The starting design is a nanobody against proteasome assembly chaperone 3 from Laurasiatheria, modelled lying across the target's strands and neighbouring loops.

Target sequence: MEGKPLLTSKQKTEVVCGVPTQVVCTSFNSHILVVVTQFGKMGTLVSLEPSTVAGDISKPVLTTKVLLGQDEPLIHVFAKNLVTFVSQEAGNRAVLLALAVKDRSVEGLKALKEVIQSCQVQ

Starting nanobody: QVQLVESGGGMVQPGGSLRLSCAASGFTLSEALMSWVRRAPGKGPEWVSTIFAPENLKYYADSVKGRFTISRDNAKNTLYLQMNSLKPEDTALYYCAAVLMSDLRMHWGQGTQVTVSS

Folding the sequences together gives this model.
Amino acid sequence: MEGKPLLTSKQKTEVVCGVPTQVVCTSFNSHILVVVTQFGKMGTLVSLEPSTVAGDISKPVLTTKVLLGQDEPLIHVFAKNLVTFVSQEAGNRAVLLALAVKDRSVEGLKALKEVIQSCQVQ
Amino acid sequence: QVQLVESGGGMVQPGGSLRLSCAASGFTLSEALMSWVRRAPGKGPEWVSTIFAPENLKYYADSVKGRFTISRDNAKNTLYLQMNSLKPEDTALYYCAAVLMSDLRMHWGQGTQVTVSS
């Protein structure tokens, strides 16, 4: 009996707006890893950390940082919209997002969120 | 203290192979997202490959797909990049990079030089 820790991980491949898309969600003790990729690419690596602004503990604010890849303002907004619910439903754990999806439309975002919901881990 | 030390760079002829190593200390590879990033002369950093430690998921840039293989040895706490069918365009300083799930910060090694030329 090996004593290696078990991770909760779910993955799914769905066609999103005509493009095969891989979604992987993995729960770590203090963080959730979310991978949303197309064509076997990592894309942009974004950290999303909830923080409590001084004096406001009722609604944590997600702070985004691009760790690897092109740091564009749109990526920060898209990342927040895509995975804020993951952090909230996981007890305000931080999220590490690997995002390789070109379509940044509202329709694409909604479709991606549905796939992520089907892969949620605790 | 987190440290990443790359090795295995050198000069090689086009079509040749090299294996880069990145020895990690201060953390366990199984709790990190590990990447190779390269910087060619006169160019900005280019992402090469990433391995997601727990799922052993591997991703590659188009420019290296089919030629490079990322791997790790958890017992040795070492990340590898096997580079086959090398081209002059692969000439660059290759960095090992880590994102630790404990702090979500990017950590970099000092790099190892790969030169592909006749």

Residues are numbered sequentially along each chain, not by an antibody scheme. The binder's CDR2 covers target V24, L33, V35 and M42, its CDR3 lies against target F28, H31, L67 and L96, and its framework D62 forms a salt bridge with target K41. All structures and binding effects here are computed, not measured.

Each mutant makes one or two swaps in the reference, the best binder so far.

## Mutant 1: L33M and L104H

Binder L33 touches target L45, while binder L104 touches target H31, S47, E49 and L96. What do L33M and L104H do together?

Result: The mutant scores level with the reference and is set aside. M33 keeps its contact, and H104 gives up target S47 and L96 but hydrogen-bonds to E49, perhaps an even trade.

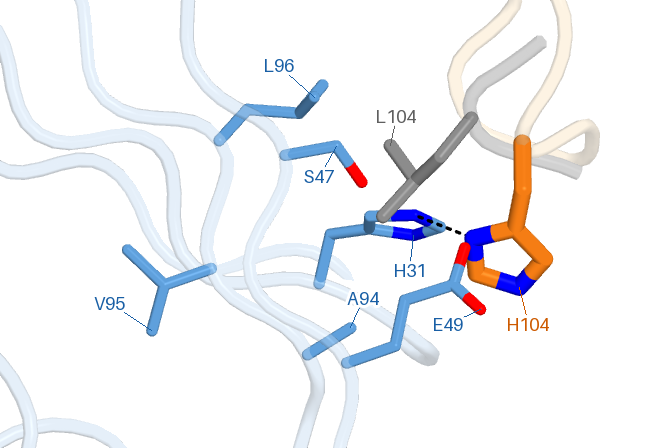
L104H near target H31, S47, E49 and L96, with the old side chain gray, the new one orange and the target's residues blue. Each close-up shows one of several predicted models, with close polar atoms joined by dashes; a bond that most other predictions lack is treated as absent in the text.

## Mutant 2: Y59Q

Binder Y59 hydrogen-bonds to target Q22 and rests on T37, G40 and K41. How does Y59Q fare?

Result: Predicted stability is about the same, so the reference stays. Q59 hydrogen-bonds to target T37 and the backbone of K41 and M42, which may make up for the missing ring.

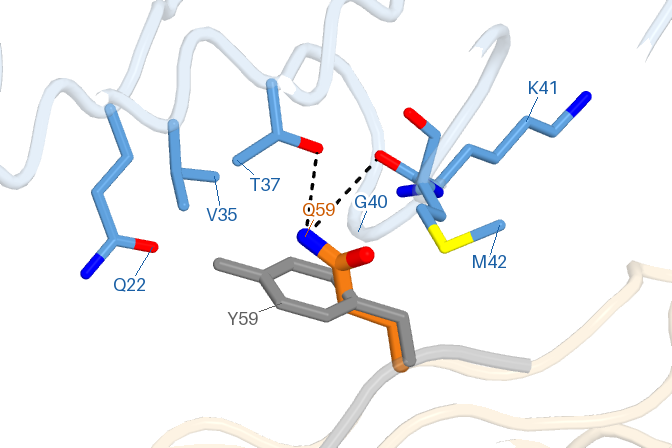
Y59Q among target Q22, T37, K41 and M42.

## Mutant 3: M101Y

Binder M101 lies against target F28, L33 and L96, and its backbone hydrogen-bonds to H31. What follows from M101Y?

Result: By the model, binding is about as likely as before, and M101 stays. Tyrosine keeps these contacts and also leans on target H31, suggesting that a ring can fit without adding much.

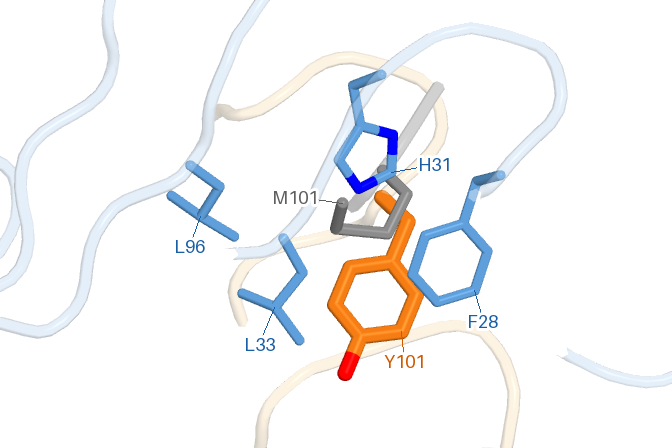
M101Y beside target F28, H31, L33 and L96.

## Mutant 4: L104T

Binder L104 meets target H31, S47, E49 and L96. What happens with the smaller, more polar side chain of L104T?

Result: The score hardly moves, and the reference stands. T104 only grazes the target, so close packing here appears dispensable.

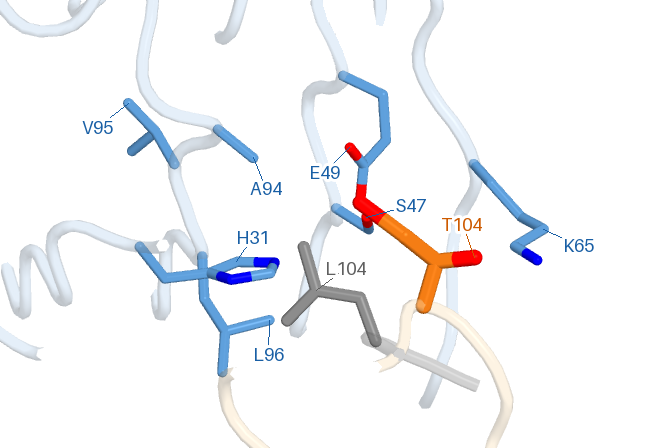
L104T with target H31, S47, E49 and L96.

## Mutant 5: L33K and Y59F

Binder L33 rests on target L45, and binder Y59 hydrogen-bonds to target Q22. What comes of adding a charge with L33K and removing a hydroxyl with Y59F?

Result: The pair ties with the reference and is not kept. Binder K33 shifts onto target L33. F59 loses the hydrogen bond but covers target V35, T37, G40, K41 and M42, and this packing may compensate.

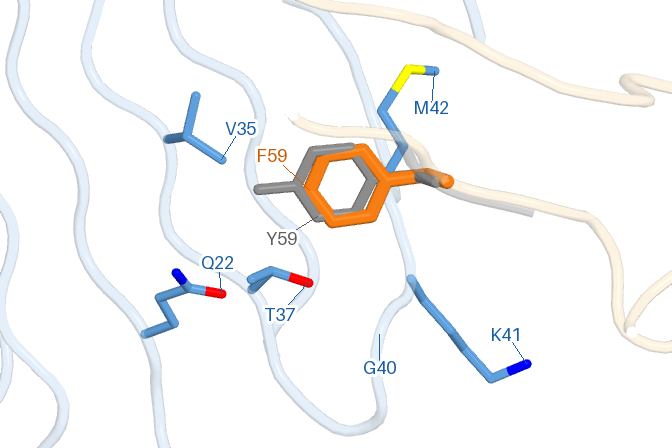
Y59F near target Q22, V35, T37 and M42.

## Mutant 6: E55I

Binder E55 hydrogen-bonds to target S9 and T26. How does the nonpolar swap E55I compare?

Result: It scores far above the reference and replaces it. I55 only brushes target S9 and V24, while binder Y59 gains a hydrogen bond to target T37. The contacts explain little, but holding a charge near nonpolar target V24 and L33 may cost more than glutamate's hydrogen bonds repay.

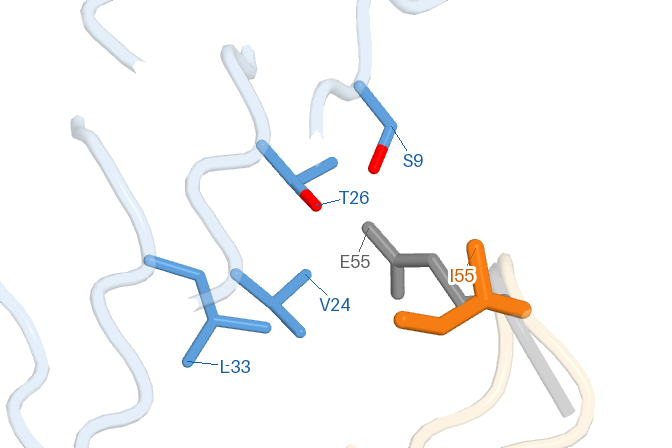
E55I among target S9, V24, T26 and L33.

## Mutant 7: T50M and S102T

Binder T50 sits against target M42, and binder S102 skims target H31. What is the effect of T50M with S102T?

Result: The pair is predicted to destabilize the complex greatly and is dropped. The model cannot place this mutant reliably, so its contacts are unknown. Methionine may crowd target M42, but neither swap is tested alone.

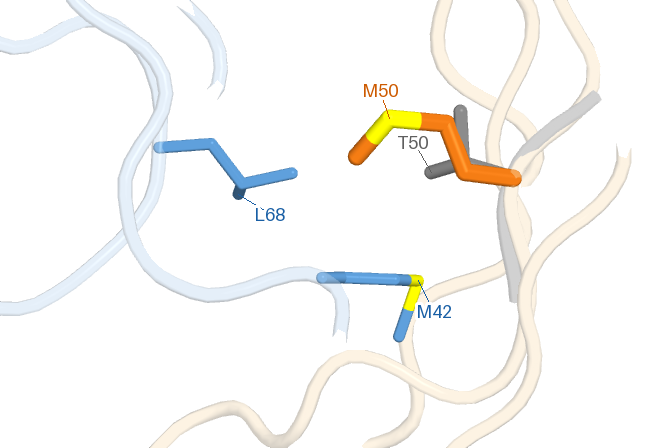
T50M near target M42 and L68.

## Mutant 8: F52R and S102T

Binder F52 covers target L33, V35, M42 and A98, while binder S102 just reaches target H31. What about F52R with S102T?

Result: This mutant is far less likely to bind, by the model, and the reference holds. Again no dependable placement emerges. Burying arginine's charge on a nonpolar patch is a plausible cause, though S102T, shared with mutant 7, could contribute.

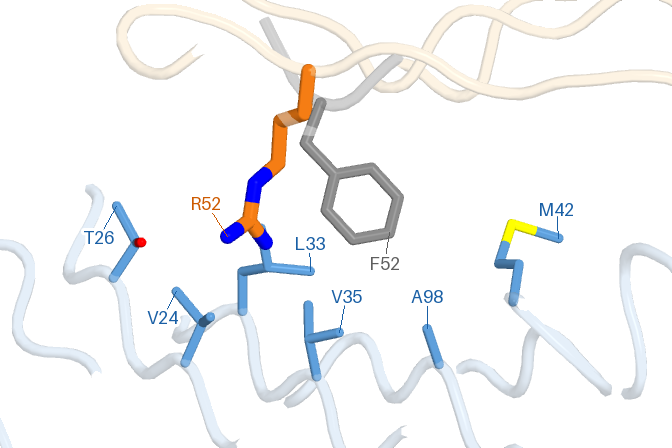
F52R, laid onto the earlier design's pose, with target L33, V35, M42 and A98.

## Mutant 9: M101F and D103N

Binder M101 now contacts target F28, H31 and L96, and binder D103 lightly touches target E49. Where do M101F and D103N leave the design?

Result: It is inferior by the score, so both swaps are discarded. The new residues keep the same partners, leaving the decline unexplained by contacts.

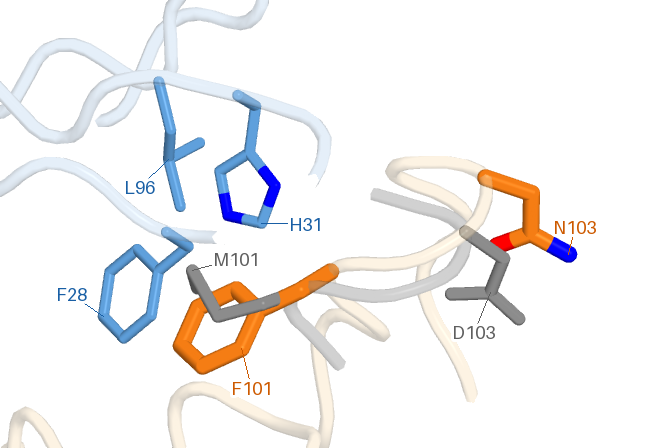
M101F and D103N, shown with target F28, H31 and L96.

## Mutant 10: F52I and M106L

Binder F52 lies on target L33, V35, M42 and A98, and binder M106 on target L67 and L68. What do F52I and M106L bring?

Result: Together they are predicted to stabilize the complex, and both enter the reference. I52 retains only target L33, and L106 only target L68. Fewer contacts do not explain a gain, and neither swap can be credited separately.

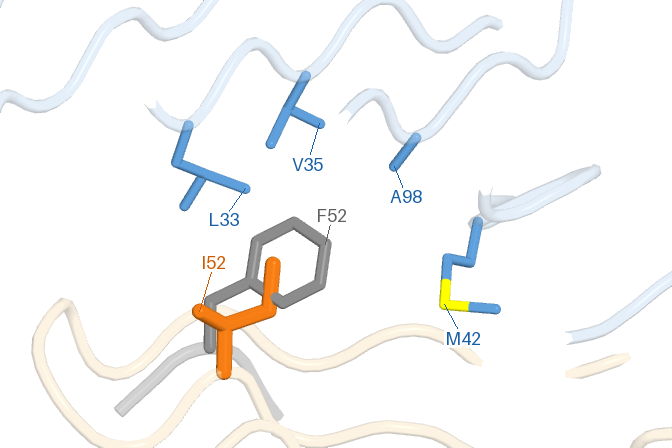
F52I beside target L33, V35, M42 and A98.

## Mutant 11: Y59N

Binder Y59 hydrogen-bonds to target Q22 and spans T37, G40, K41 and M42. How does the design respond to Y59N?

Result: It scores far below the reference, so Y59 stays. N59 scarcely reaches target T37 and G40, and binder K65 loses its hydrogen bond to the backbone of target F39. A loosened hold on this target loop is the likely cost.

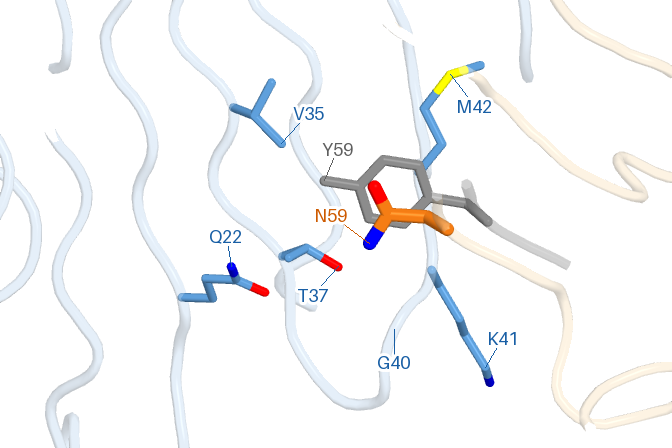
Y59N with target Q22, T37, G40, K41 and M42.

## Mutant 12: V99A

Binder V99 presses on target L67. What does trimming it with V99A do?

Result: By the model, binding becomes much less likely, and V99 is retained. A99 makes only glancing contact with target L45 and L96, probably leaving a gap among the target's leucines.

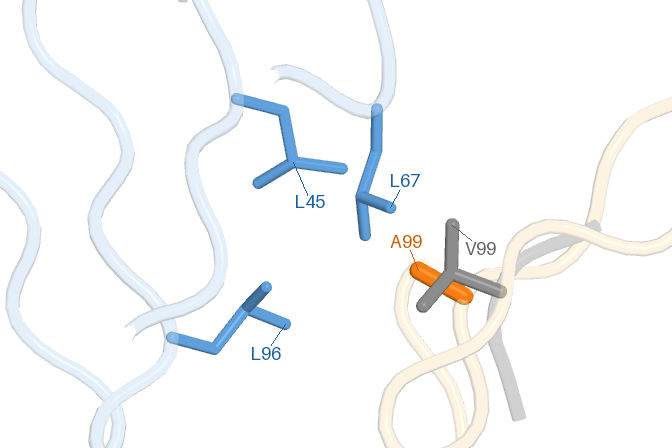
V99A among target L45, L67 and L96.

## Mutant 13: Y59T

Binder Y59 still engages target Q22, T37 and the G40 to M42 loop. What does Y59T change?

Result: The two designs are about equal by the score, and the reference remains. Unlike asparagine, threonine stays against target G40, K41 and M42, as glutamine and phenylalanine do. Contact with that loop seems to matter more than size.

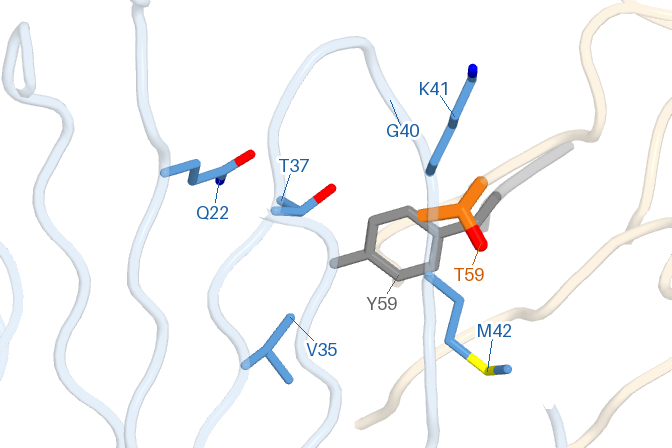
Y59T near target Q22, G40, K41 and M42.

## Mutant 14: P54A and M101L

Binder P54 touches target F28, and binder M101 touches target F28, H31 and L96. How do P54A and M101L fare together?

Result: They are predicted to destabilize the complex, and the pair is not adopted. A54 still meets target F28. L101 loses target L96, a possible cause, although this mutant alone cannot separate the swaps.

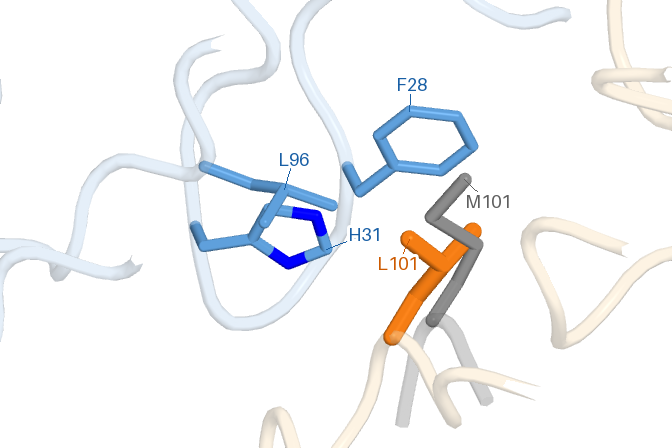
M101L beside target F28, H31 and L96.

## Mutant 15: P54A

Binder P54 rests against target F28. What does P54A do by itself?

Result: The mutant is superior by the score and becomes the reference. A54 keeps target F28, binder L33 gains target L33 and L96, and binder V99 gains target L96, though M101 loses its backbone hydrogen bond. Removing proline's constraint may let the binder settle more closely. The comparison also points to M101L as the liability in mutant 14.

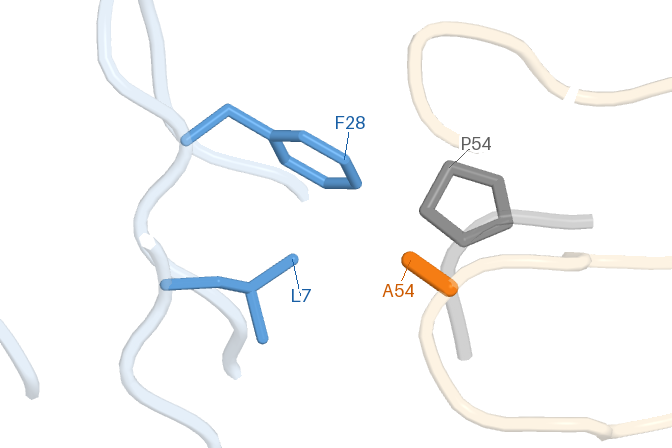
P54A near target L7 and F28.

## Mutant 16: M101F and L106F

Binder M101 now reaches target F28, H31, I32, L33 and L96, and binder L106 meets target L68. What happens when M101F and L106F put rings at both sites?

Result: The score falls far below that of the reference, which stands. F101 packs against only target F28 and L96, while F106 keeps target L68. Binder W108 loses target L68, and binder Y59 its bond to target Q22. The rigid rings may shift the fit, but their separate effects are unknown.

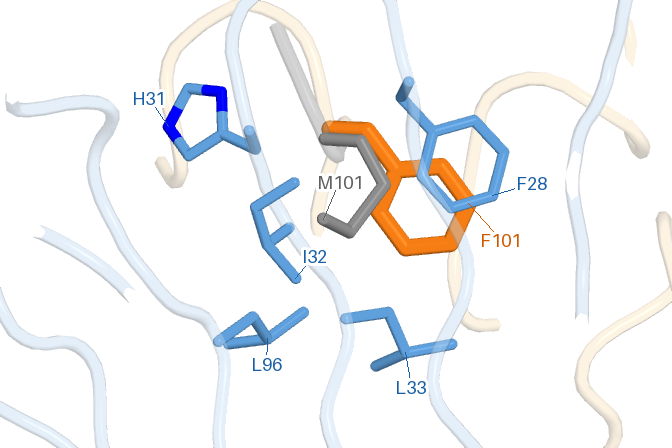
M101F among target F28, H31, I32, L33 and L96.

## The resulting design

The best design overall is mutant 15, which carries F52I, P54A, E55I and M106L. It scores far above the start, and its interface is predicted with confidence.

Final sequence: QVQLVESGGGMVQPGGSLRLSCAASGFTLSEALMSWVRRAPGKGPEWVSTIIAAINLKYYADSVKGRFTISRDNAKNTLYLQMNSLKPEDTALYYCAAVLMSDLRLHWGQGTQVTVSS

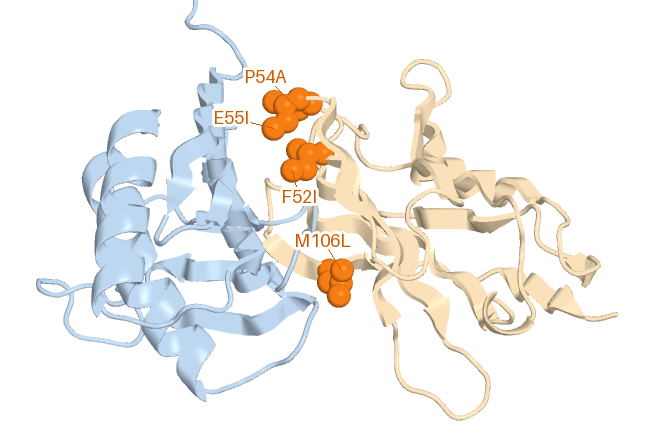
The whole final complex, with the target pale blue, the binder pale orange and the side chains that differ from the start as orange spheres.

## What this target wants

The predictions favor a largely nonpolar binding face. In CDR3, that means valine at 99 among target L45, L67 and L96, and flexible methionine at 101 reaching from target F28 to L96, with tyrosine tolerated there in the starting design. In CDR2, they favor alanine over proline at 54 and isoleucine over glutamate at 55. Isoleucine at 52 and leucine at 106 are favored as a pair.

Binder position 59 appears to need a side chain that stays against target G40 to M42, as tyrosine, phenylalanine, glutamine and threonine do. Nearby, binder W47 and T50 cover target M42, and binder D62 pairs with target K41. Binder positions 33 and 104 seem more permissive.

The predictions argue against asparagine at 59, alanine at 99 and leucine at 101. T50M, F52R, M101F, S102T, D103N and L106F also merit caution, though the evidence against them comes only from paired swaps.